Scientist: The target is a DUF433 domain-containing protein from Bryobacterales: MASEHVEQREGVYYLPGTRVSLDSIVYAFREGCSPESIREDFEGLTLARVYGAIAFYLDHQADIDAYLAQRKERWAELERQGTSASPDLQARLERARGSVPFPR

The starting binder is a nanobody: QVQLQESGGGLVQPGGSLRLSCAASGFRFSLHAMSWVRQAPEKGLEWVSTINNVEGPTYYKDSVKGRFTVSRDNAKNTLYLQMNSLKPEDAAQYYCAREDMTNIDYTDIDFDLRGQGTQVTVSS

Predicted structure:
Amino acid sequence: MASEHVEQREGVYYLPGTRVSLDSIVYAFREGCSPESIREDFEGLTLARVYGAIAFYLDHQADIDAYLAQRKERWAELERQGTSASPDLQARLERARGSVPFPR
Amino acid sequence: QVQLQESGGGLVQPGGSLRLSCAASGFRFSLHAMSWVRQAPEKGLEWVSTINNVEGPTYYKDSVKGRFTVSRDNAKNTLYLQMNSLKPEDAAQYYCAREDMTNIDYTDIDFDLRGQGTQVTVSS
């Protein structure tokens, strides 16, 4: 399932070029948040990208609903197995300590 | 008004425990990954822990793994850090921080909001 509105990395759908998951957008949409309201929290996103993610969800709703349910079950299973976080992301987070910007 | 406010710091003996809280207001807390960072005297800012807003792993600096637990309660707009087995090197001003999630590049972790911090002191 491919689209210009989403990309998949390591089995997870994201808005392209970001760490904003499709999961986040879909859950907010299900709770009744408007695309405009969702976009207000992400200064680096355009409104078109938020609408595009929602349109993608609505066009593939059964598949994405199943994907979201499977992610919940998969993560619960990994926790029971004691699987740790990705070593690559862990290393990147450790390196960020000296470059942490704080807004004024 | 968009803000983060930390609390729960204090003085503790080595081996003791503290639980930090971070109250978020003015934004949709449930949409954001959140982090704890700290600053000790004579040291720069140091990342401590990160928690995602959806299902996924939590992340810890190696020196705190197994001793610290990050958690969140989206209904209360609150981030927590449970700190156990505290050591003198854990003494620092602790800040909660909102991550800028619009950038995929993990080589630099961008934060776009933080609180004033809460002080953790570990006496010898």
């Amino acid at each position: 399932m491919a689209s210009e509105h989403v990309e998949q990395r390591e089995g997870v759908y994201y808005l392209p070029g970001t760490r904003v998951s499709l999961d986040s957008i879909v859950y907010a949409f299900r709770e009744g948040c408007s695309p405009e309201s969702i976009r207000e929290d992400f200064e680096g996103l355009t409104l078109a990208r938020v609408y595009g993610a929602i349109a993608f969800y609505l066009d593939h709703q059964a598949d994405i609903d199943a994907y979201l349910a499977q992610r919940k079950e998969r993560w619960a299973e990994l926790e029971r197995q004691g699987t740790s976080a990705s070593p690559d992301l862990q290393a990147r987070l450790e390196r960020a300590r000296g470059s942490v910007p704080f807004p004024r | 008004q968009v803000q983060l406010q930390e609390s729960g710091g204090g003085l503790v003996q080595p081996g003791g425990s503290l639980r930090l809280s971070c109250a978020a207001s003015g934004f949709r807390f449930s949409l954001h990954a959140m982090s704890w960072v700290r600053q000790a005297p004579e040291k720069g800012l140091e990342w401590v822990s990160t928690i995602n807003n959806v299902e996924g792993p939590t992340y810890y600096k190696d020196s705190v793994k197994g001793r610290f637990t990050v958690s969140r309660d989206n209904a209360k707009n609150t981030l927590y850090l449970q700190m156990n087995s505290l050591k003198p090197e854990d003494a620092a001003q602790y800040y909660c921080a909102r991550e800028d999630m619009t950038n995929i590049d993990y080589t630099d972790i961008d934060f776009d909001l933080r609180g004033q911090g809460t002080q953790v002191t570990v006496s010898s």

What does the site look like?

Colleague: It mixes helices and loops, with nonpolar target residues such as F42, W75, L93 and F102 among charged ones such as R19, D41 and R97. All three CDRs and part of the framework touch it. Numbering runs sequentially along each chain, without an antibody scheme. All structures and binding changes here are computed, and none is confirmed by measurement.

Scientist: Call the best design so far the parent sequence. Does the mutation T58M make a worse binder than the parent sequence?

Colleague: No, it is predicted to bind about the same, so T58 stays. This CDR2 threonine only grazes target A85, while methionine lies against target W75 and E79. Binder E55 loses its packing on that tryptophan, among other changes, so gains and losses may cancel.

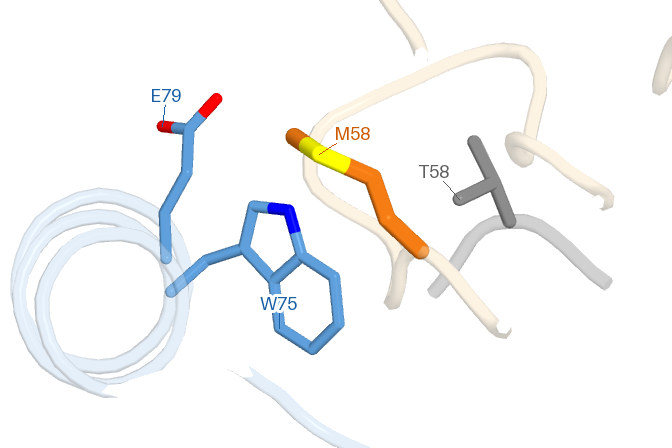
T58M beside target W75 and E79, with the old side chain gray, the new one orange and target residues blue. Here and below, any dashes link polar atoms that lie close in one sampled model; the text follows the consensus of the predictions, so the two can differ.

Scientist: Is binding enhanced in the R28T, V54F, I104P mutant?

Colleague: No, predicted binding is diminished. In the parent sequence, R28 hydrogen-bonds to target S37, V54 rests on target D23 and Y27, and I104 makes a backbone hydrogen bond with target G17. Threonine shortens the reach, phenylalanine adds bulk and proline restricts the backbone. Any could hurt, but the mutant has no reliable pose to check.

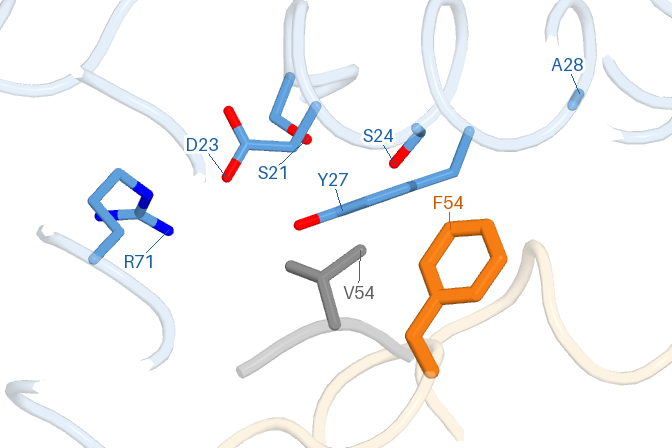
V54F among target S21, D23, S24, Y27, A28 and R71.

Scientist: Classify Y59N, T102H and F111I together: enhancing, neutral or detrimental?

Colleague: Detrimental to predicted affinity, with no trustworthy pose. Binder Y59 originally covers target A85, L89 and L93, T102 fits against target F42, G44 and L45, and F111 meets target V100. Replacing two aromatics may sacrifice nonpolar packing, though histidine could also fit poorly.

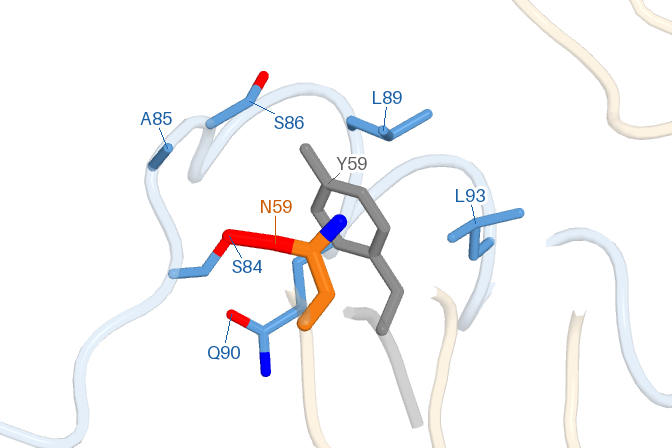
Y59N near target A85, S86, L89, Q90 and L93.

Scientist: True or false: the L31W mutant binds less tightly than the parent sequence.

Colleague: True, it is predicted to bind less tightly. This CDR1 leucine nestles among target S24, D41 and F42. The mutant cannot be placed with confidence, but tryptophan is plausibly too large for that space.

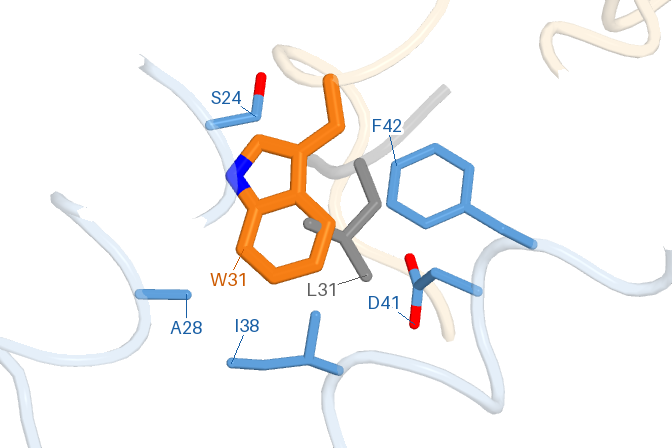
L31W among target S24, A28, I38, D41 and F42.

Scientist: Tell me whether P57S affects binding.

Colleague: It seems to: predicted binding improves greatly, and this becomes the parent sequence. The CDR2 proline touches target W75 and A85, whereas serine keeps only W75. Nearby, binder E55 trades a backbone hydrogen bond for a salt bridge with target R71, and binder Y59 gains a hydrogen bond to the backbone of target S86. Removing the rigid ring may let those neighbours settle better.

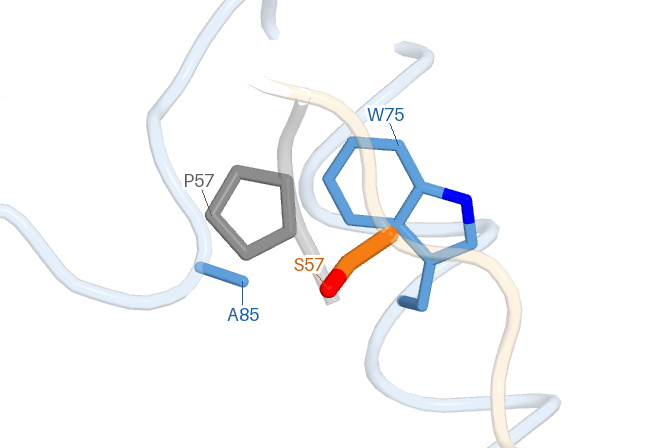
P57S beside target W75 and A85.

Scientist: Does the nanobody bind better with N53L, E99N and I109M?

Colleague: No, far worse in the prediction, and its placement is uncertain. Leucine cannot make N53's hydrogen bond to target S24, and asparagine cannot make E99's salt bridge to target R19. Methionine may also disturb I109's packing against target R92 and L93. Their effects cannot be separated.

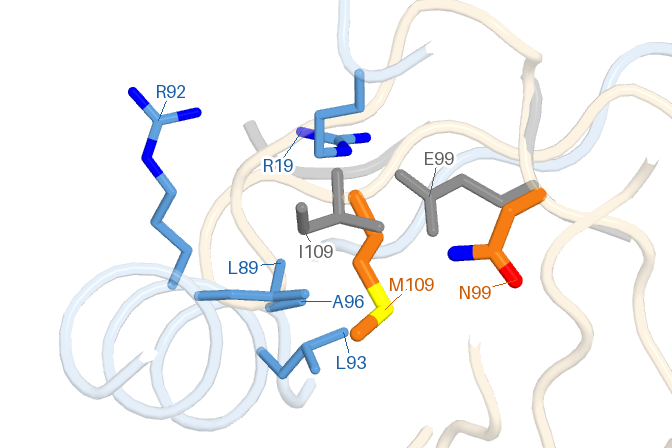
I109M and E99N laid onto the earlier pose, near target R19, L89, R92, L93 and A96.

Scientist: Is it a worse binder after L113D?

Colleague: No, it is predicted to bind better, and the mutation is carried forward. This CDR3 leucine merely brushes target P103, and aspartate has no lasting contact, so the benefit looks indirect. The pose shifts: binder T50 hydrogen-bonds to target R97, binder E99 adds a salt bridge to that arginine, and binder K61 bonds to the backbone of target G98. These may outweigh the packing that binder I109 and F111 give up.

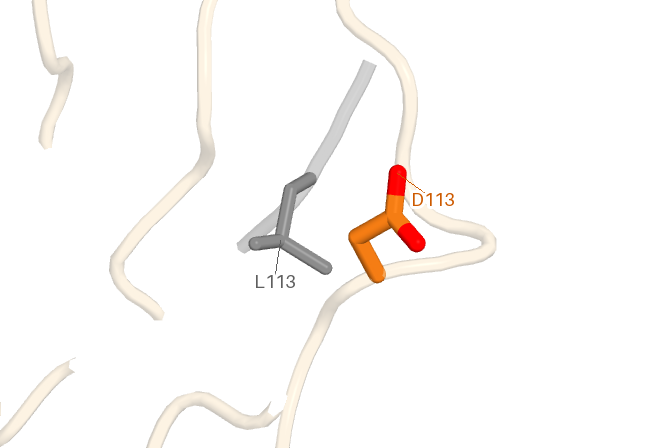
L113D, with no target residue close enough to draw.

Scientist: Is binding enhanced by N53K?

Colleague: No, it is expected to be greatly diminished. In CDR2, N53 hydrogen-bonds to target S24. No dependable pose emerges, but lysine, like leucine earlier, probably cannot reproduce that short polar link.

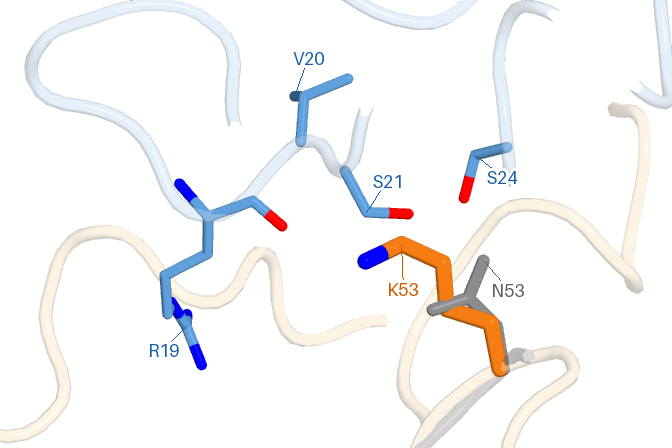
N53K laid onto the earlier pose, near target R19, V20, S21 and S24.

Scientist: How would you classify E99F with T102V and I109L?

Colleague: Strongly detrimental to computed affinity, leaving the pose unresolved. Phenylalanine removes the charge that pairs binder E99 with target R19 and R97, a plausible cause. However, valine also removes T102's hydroxyl beside target F42, and leucine reshapes the side chain that meets target R97 and F102.

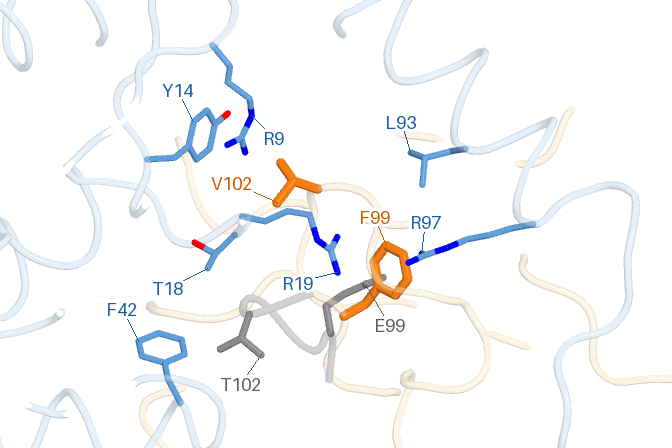
T102V and E99F laid onto the earlier pose, with target residues including R19, F42 and R97.

Scientist: True or false: I104E loosens binding.

Colleague: True, according to the prediction. This CDR3 isoleucine lies against target R9, G17 and T18. Glutamate keeps those contacts and adds a salt bridge to R9, but also approaches target E7. Repulsion and the cost of partly burying a charge may exceed that gain.

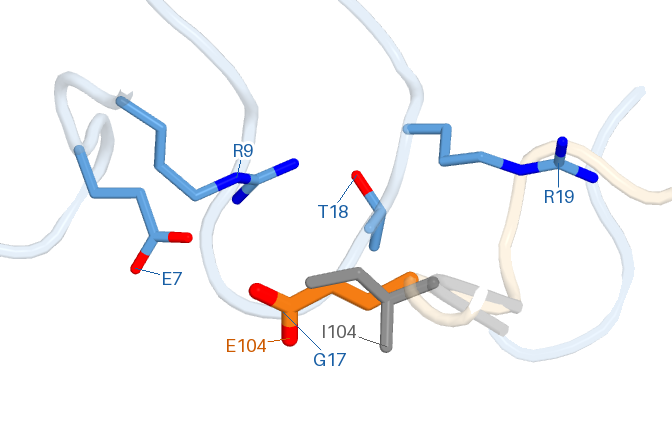
I104E among target E7, R9, G17, T18 and R19.

Scientist: Tell me whether F27E makes a difference.

Colleague: It seems to: modelled binding weakens sharply. This CDR1 phenylalanine hardly reaches target D41, and the mutant has no reliable pose, so contacts do not explain the loss. The ring may support the loop's own shape.

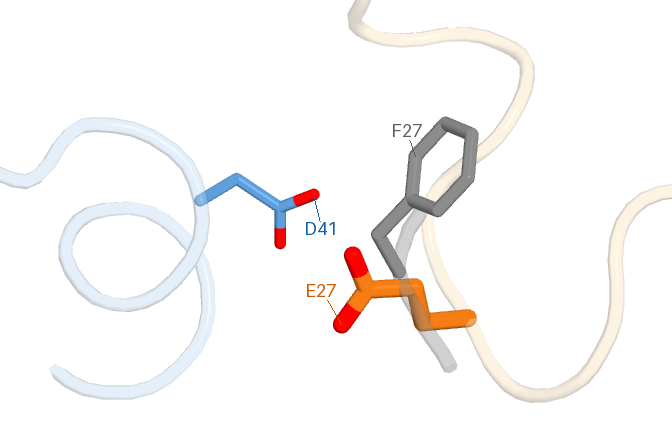
F27E laid onto the earlier pose, near target D41.

Scientist: Does it bind better with V54F, E55G and T107S?

Colleague: No, it is predicted to bind far worse. Binder residue 54 leaves target D23, S24 and Y27 for W75. Glycine loses E55's salt bridge to target R71 and its contacts with W75, while serine only skims target A96, where T107 packs. The CDR2 losses look important, though no mutation is isolated.

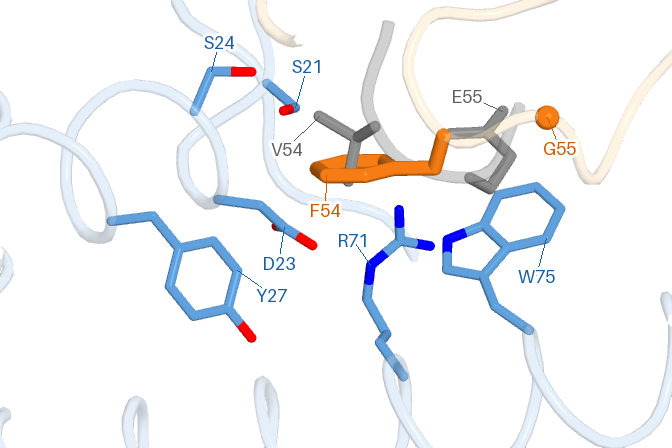
V54F and E55G near target D23, S24, Y27, R71 and W75.

Scientist: Is the V54F, N103R, I104E mutant a worse binder than the parent sequence?

Colleague: Yes, its computed binding is worse. Phenylalanine keeps target D23 but loses S24 and Y27, while arginine preserves N103's backbone hydrogen bond to target R19. Glutamate, already unfavorable alone, again approaches target E7 and now packs only against G17.

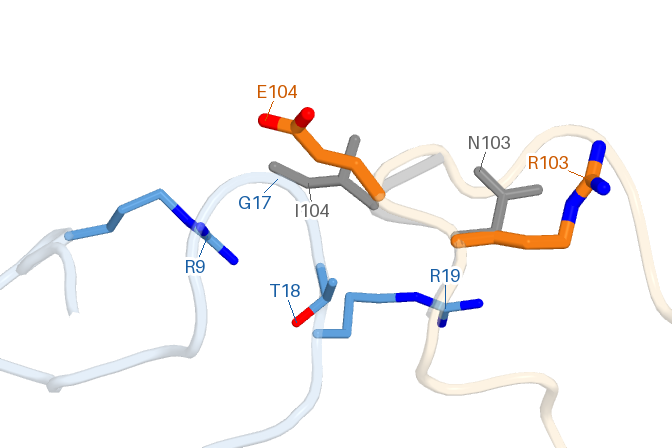
I104E and N103R beside target R9, G17, T18 and R19.

Scientist: Is binding enhanced by A33D, D105N and Y106L?

Colleague: Yes, predicted binding is enhanced, and all three enter the parent sequence. In CDR3, leucine keeps tyrosine's packing on target R19 and L93 and its backbone bond to R97, exchanging packing on L89 and R97 for R92. Binder D33 just reaches target R19, perhaps adding some attraction, and N105, like D105, makes no stable contact. Binder V37 also gains contact with target F102. No single mutation can take the credit.

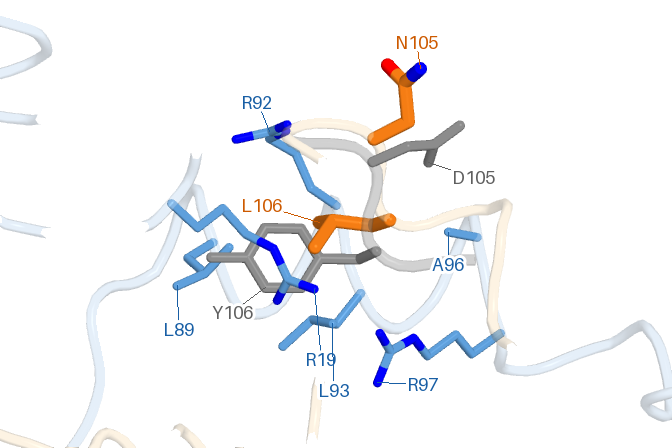
Y106L and D105N near target R19, L89, R92, L93, A96 and R97.

Scientist: Is I109Q enhancing, neutral or detrimental?

Colleague: Strongly detrimental, as modelled. This CDR3 isoleucine sits against target R97 and F102, whereas glutamine holds neither. In the binder's framework, V37 loses its packing on F102 and L45 its backbone hydrogen bond to it. A polar side chain seems to loosen that nonpolar cluster, despite contacts gained elsewhere.

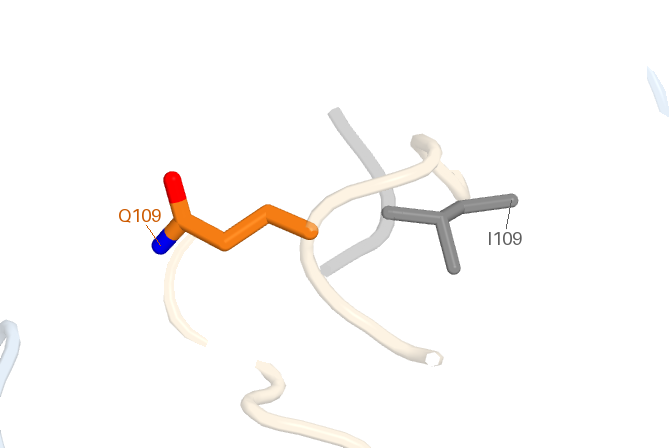
I109Q with the old binder laid onto the new pose and no target residue close enough to draw.

Scientist: True or false: the T102M mutant binds less tightly than the parent sequence.

Colleague: True, far less tightly by prediction. Binder T102 tucks against target F42, G44 and L45, where methionine may be too long, though its pose is uncertain. The mutants carrying histidine or the similarly sized valine also fare badly, alongside other mutations, so threonine's hydroxyl may matter too.

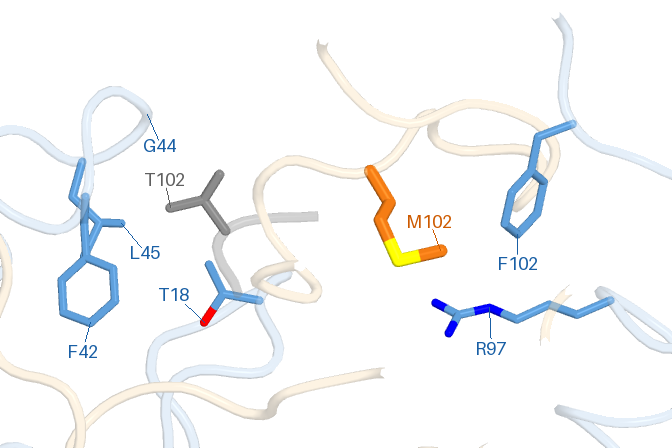
T102M laid onto the earlier pose, with target residues including F42, G44 and L45.

Scientist: Which design is best overall?

Colleague: The one with A33D, P57S, D105N, Y106L and L113D. It has a confidently modelled interface and is predicted to bind far better than the start: QVQLQESGGGLVQPGGSLRLSCAASGFRFSLHDMSWVRQAPEKGLEWVSTINNVEGSTYYKDSVKGRFTVSRDNAKNTLYLQMNSLKPEDAAQYYCAREDMTNINLTDIDFDDRGQGTQVTVSS

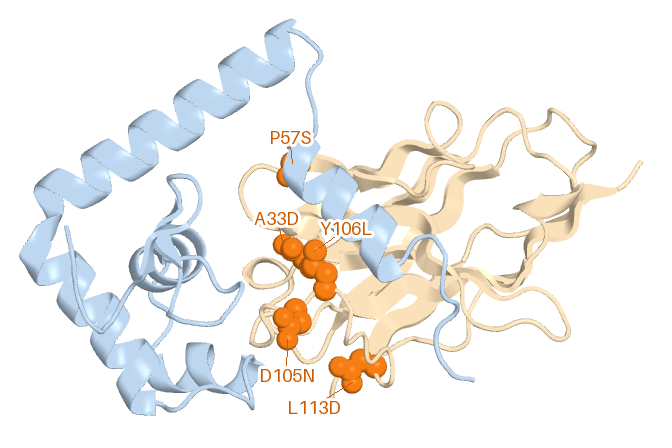
The final complex, with the target pale blue, the binder pale orange and side chains that differ from the start as orange spheres.

Scientist: What does this target want from a binder?

Colleague: The predictions favor acidic side chains facing its arginines, with binder E99 between target R19 and R97 and binder E55 at target R71, although both are only mutated in combinations. They favor compact polar residues at binder N53, facing target S24, and binder T102, facing target F42. Nonpolar packing comes from binder L31 on target F42, I104 on target G17 and T18, Y59 and L106 on target L93, and I109 with the framework around target F102.

They also favor serine over proline at binder position 57, aspartate at 113 and keeping phenylalanine at 27, apparently for indirect reasons. They argue against extra bulk at binder positions 31, 53, 102 and possibly 54, a polar replacement at 109, and an acid at 104 beside target E7.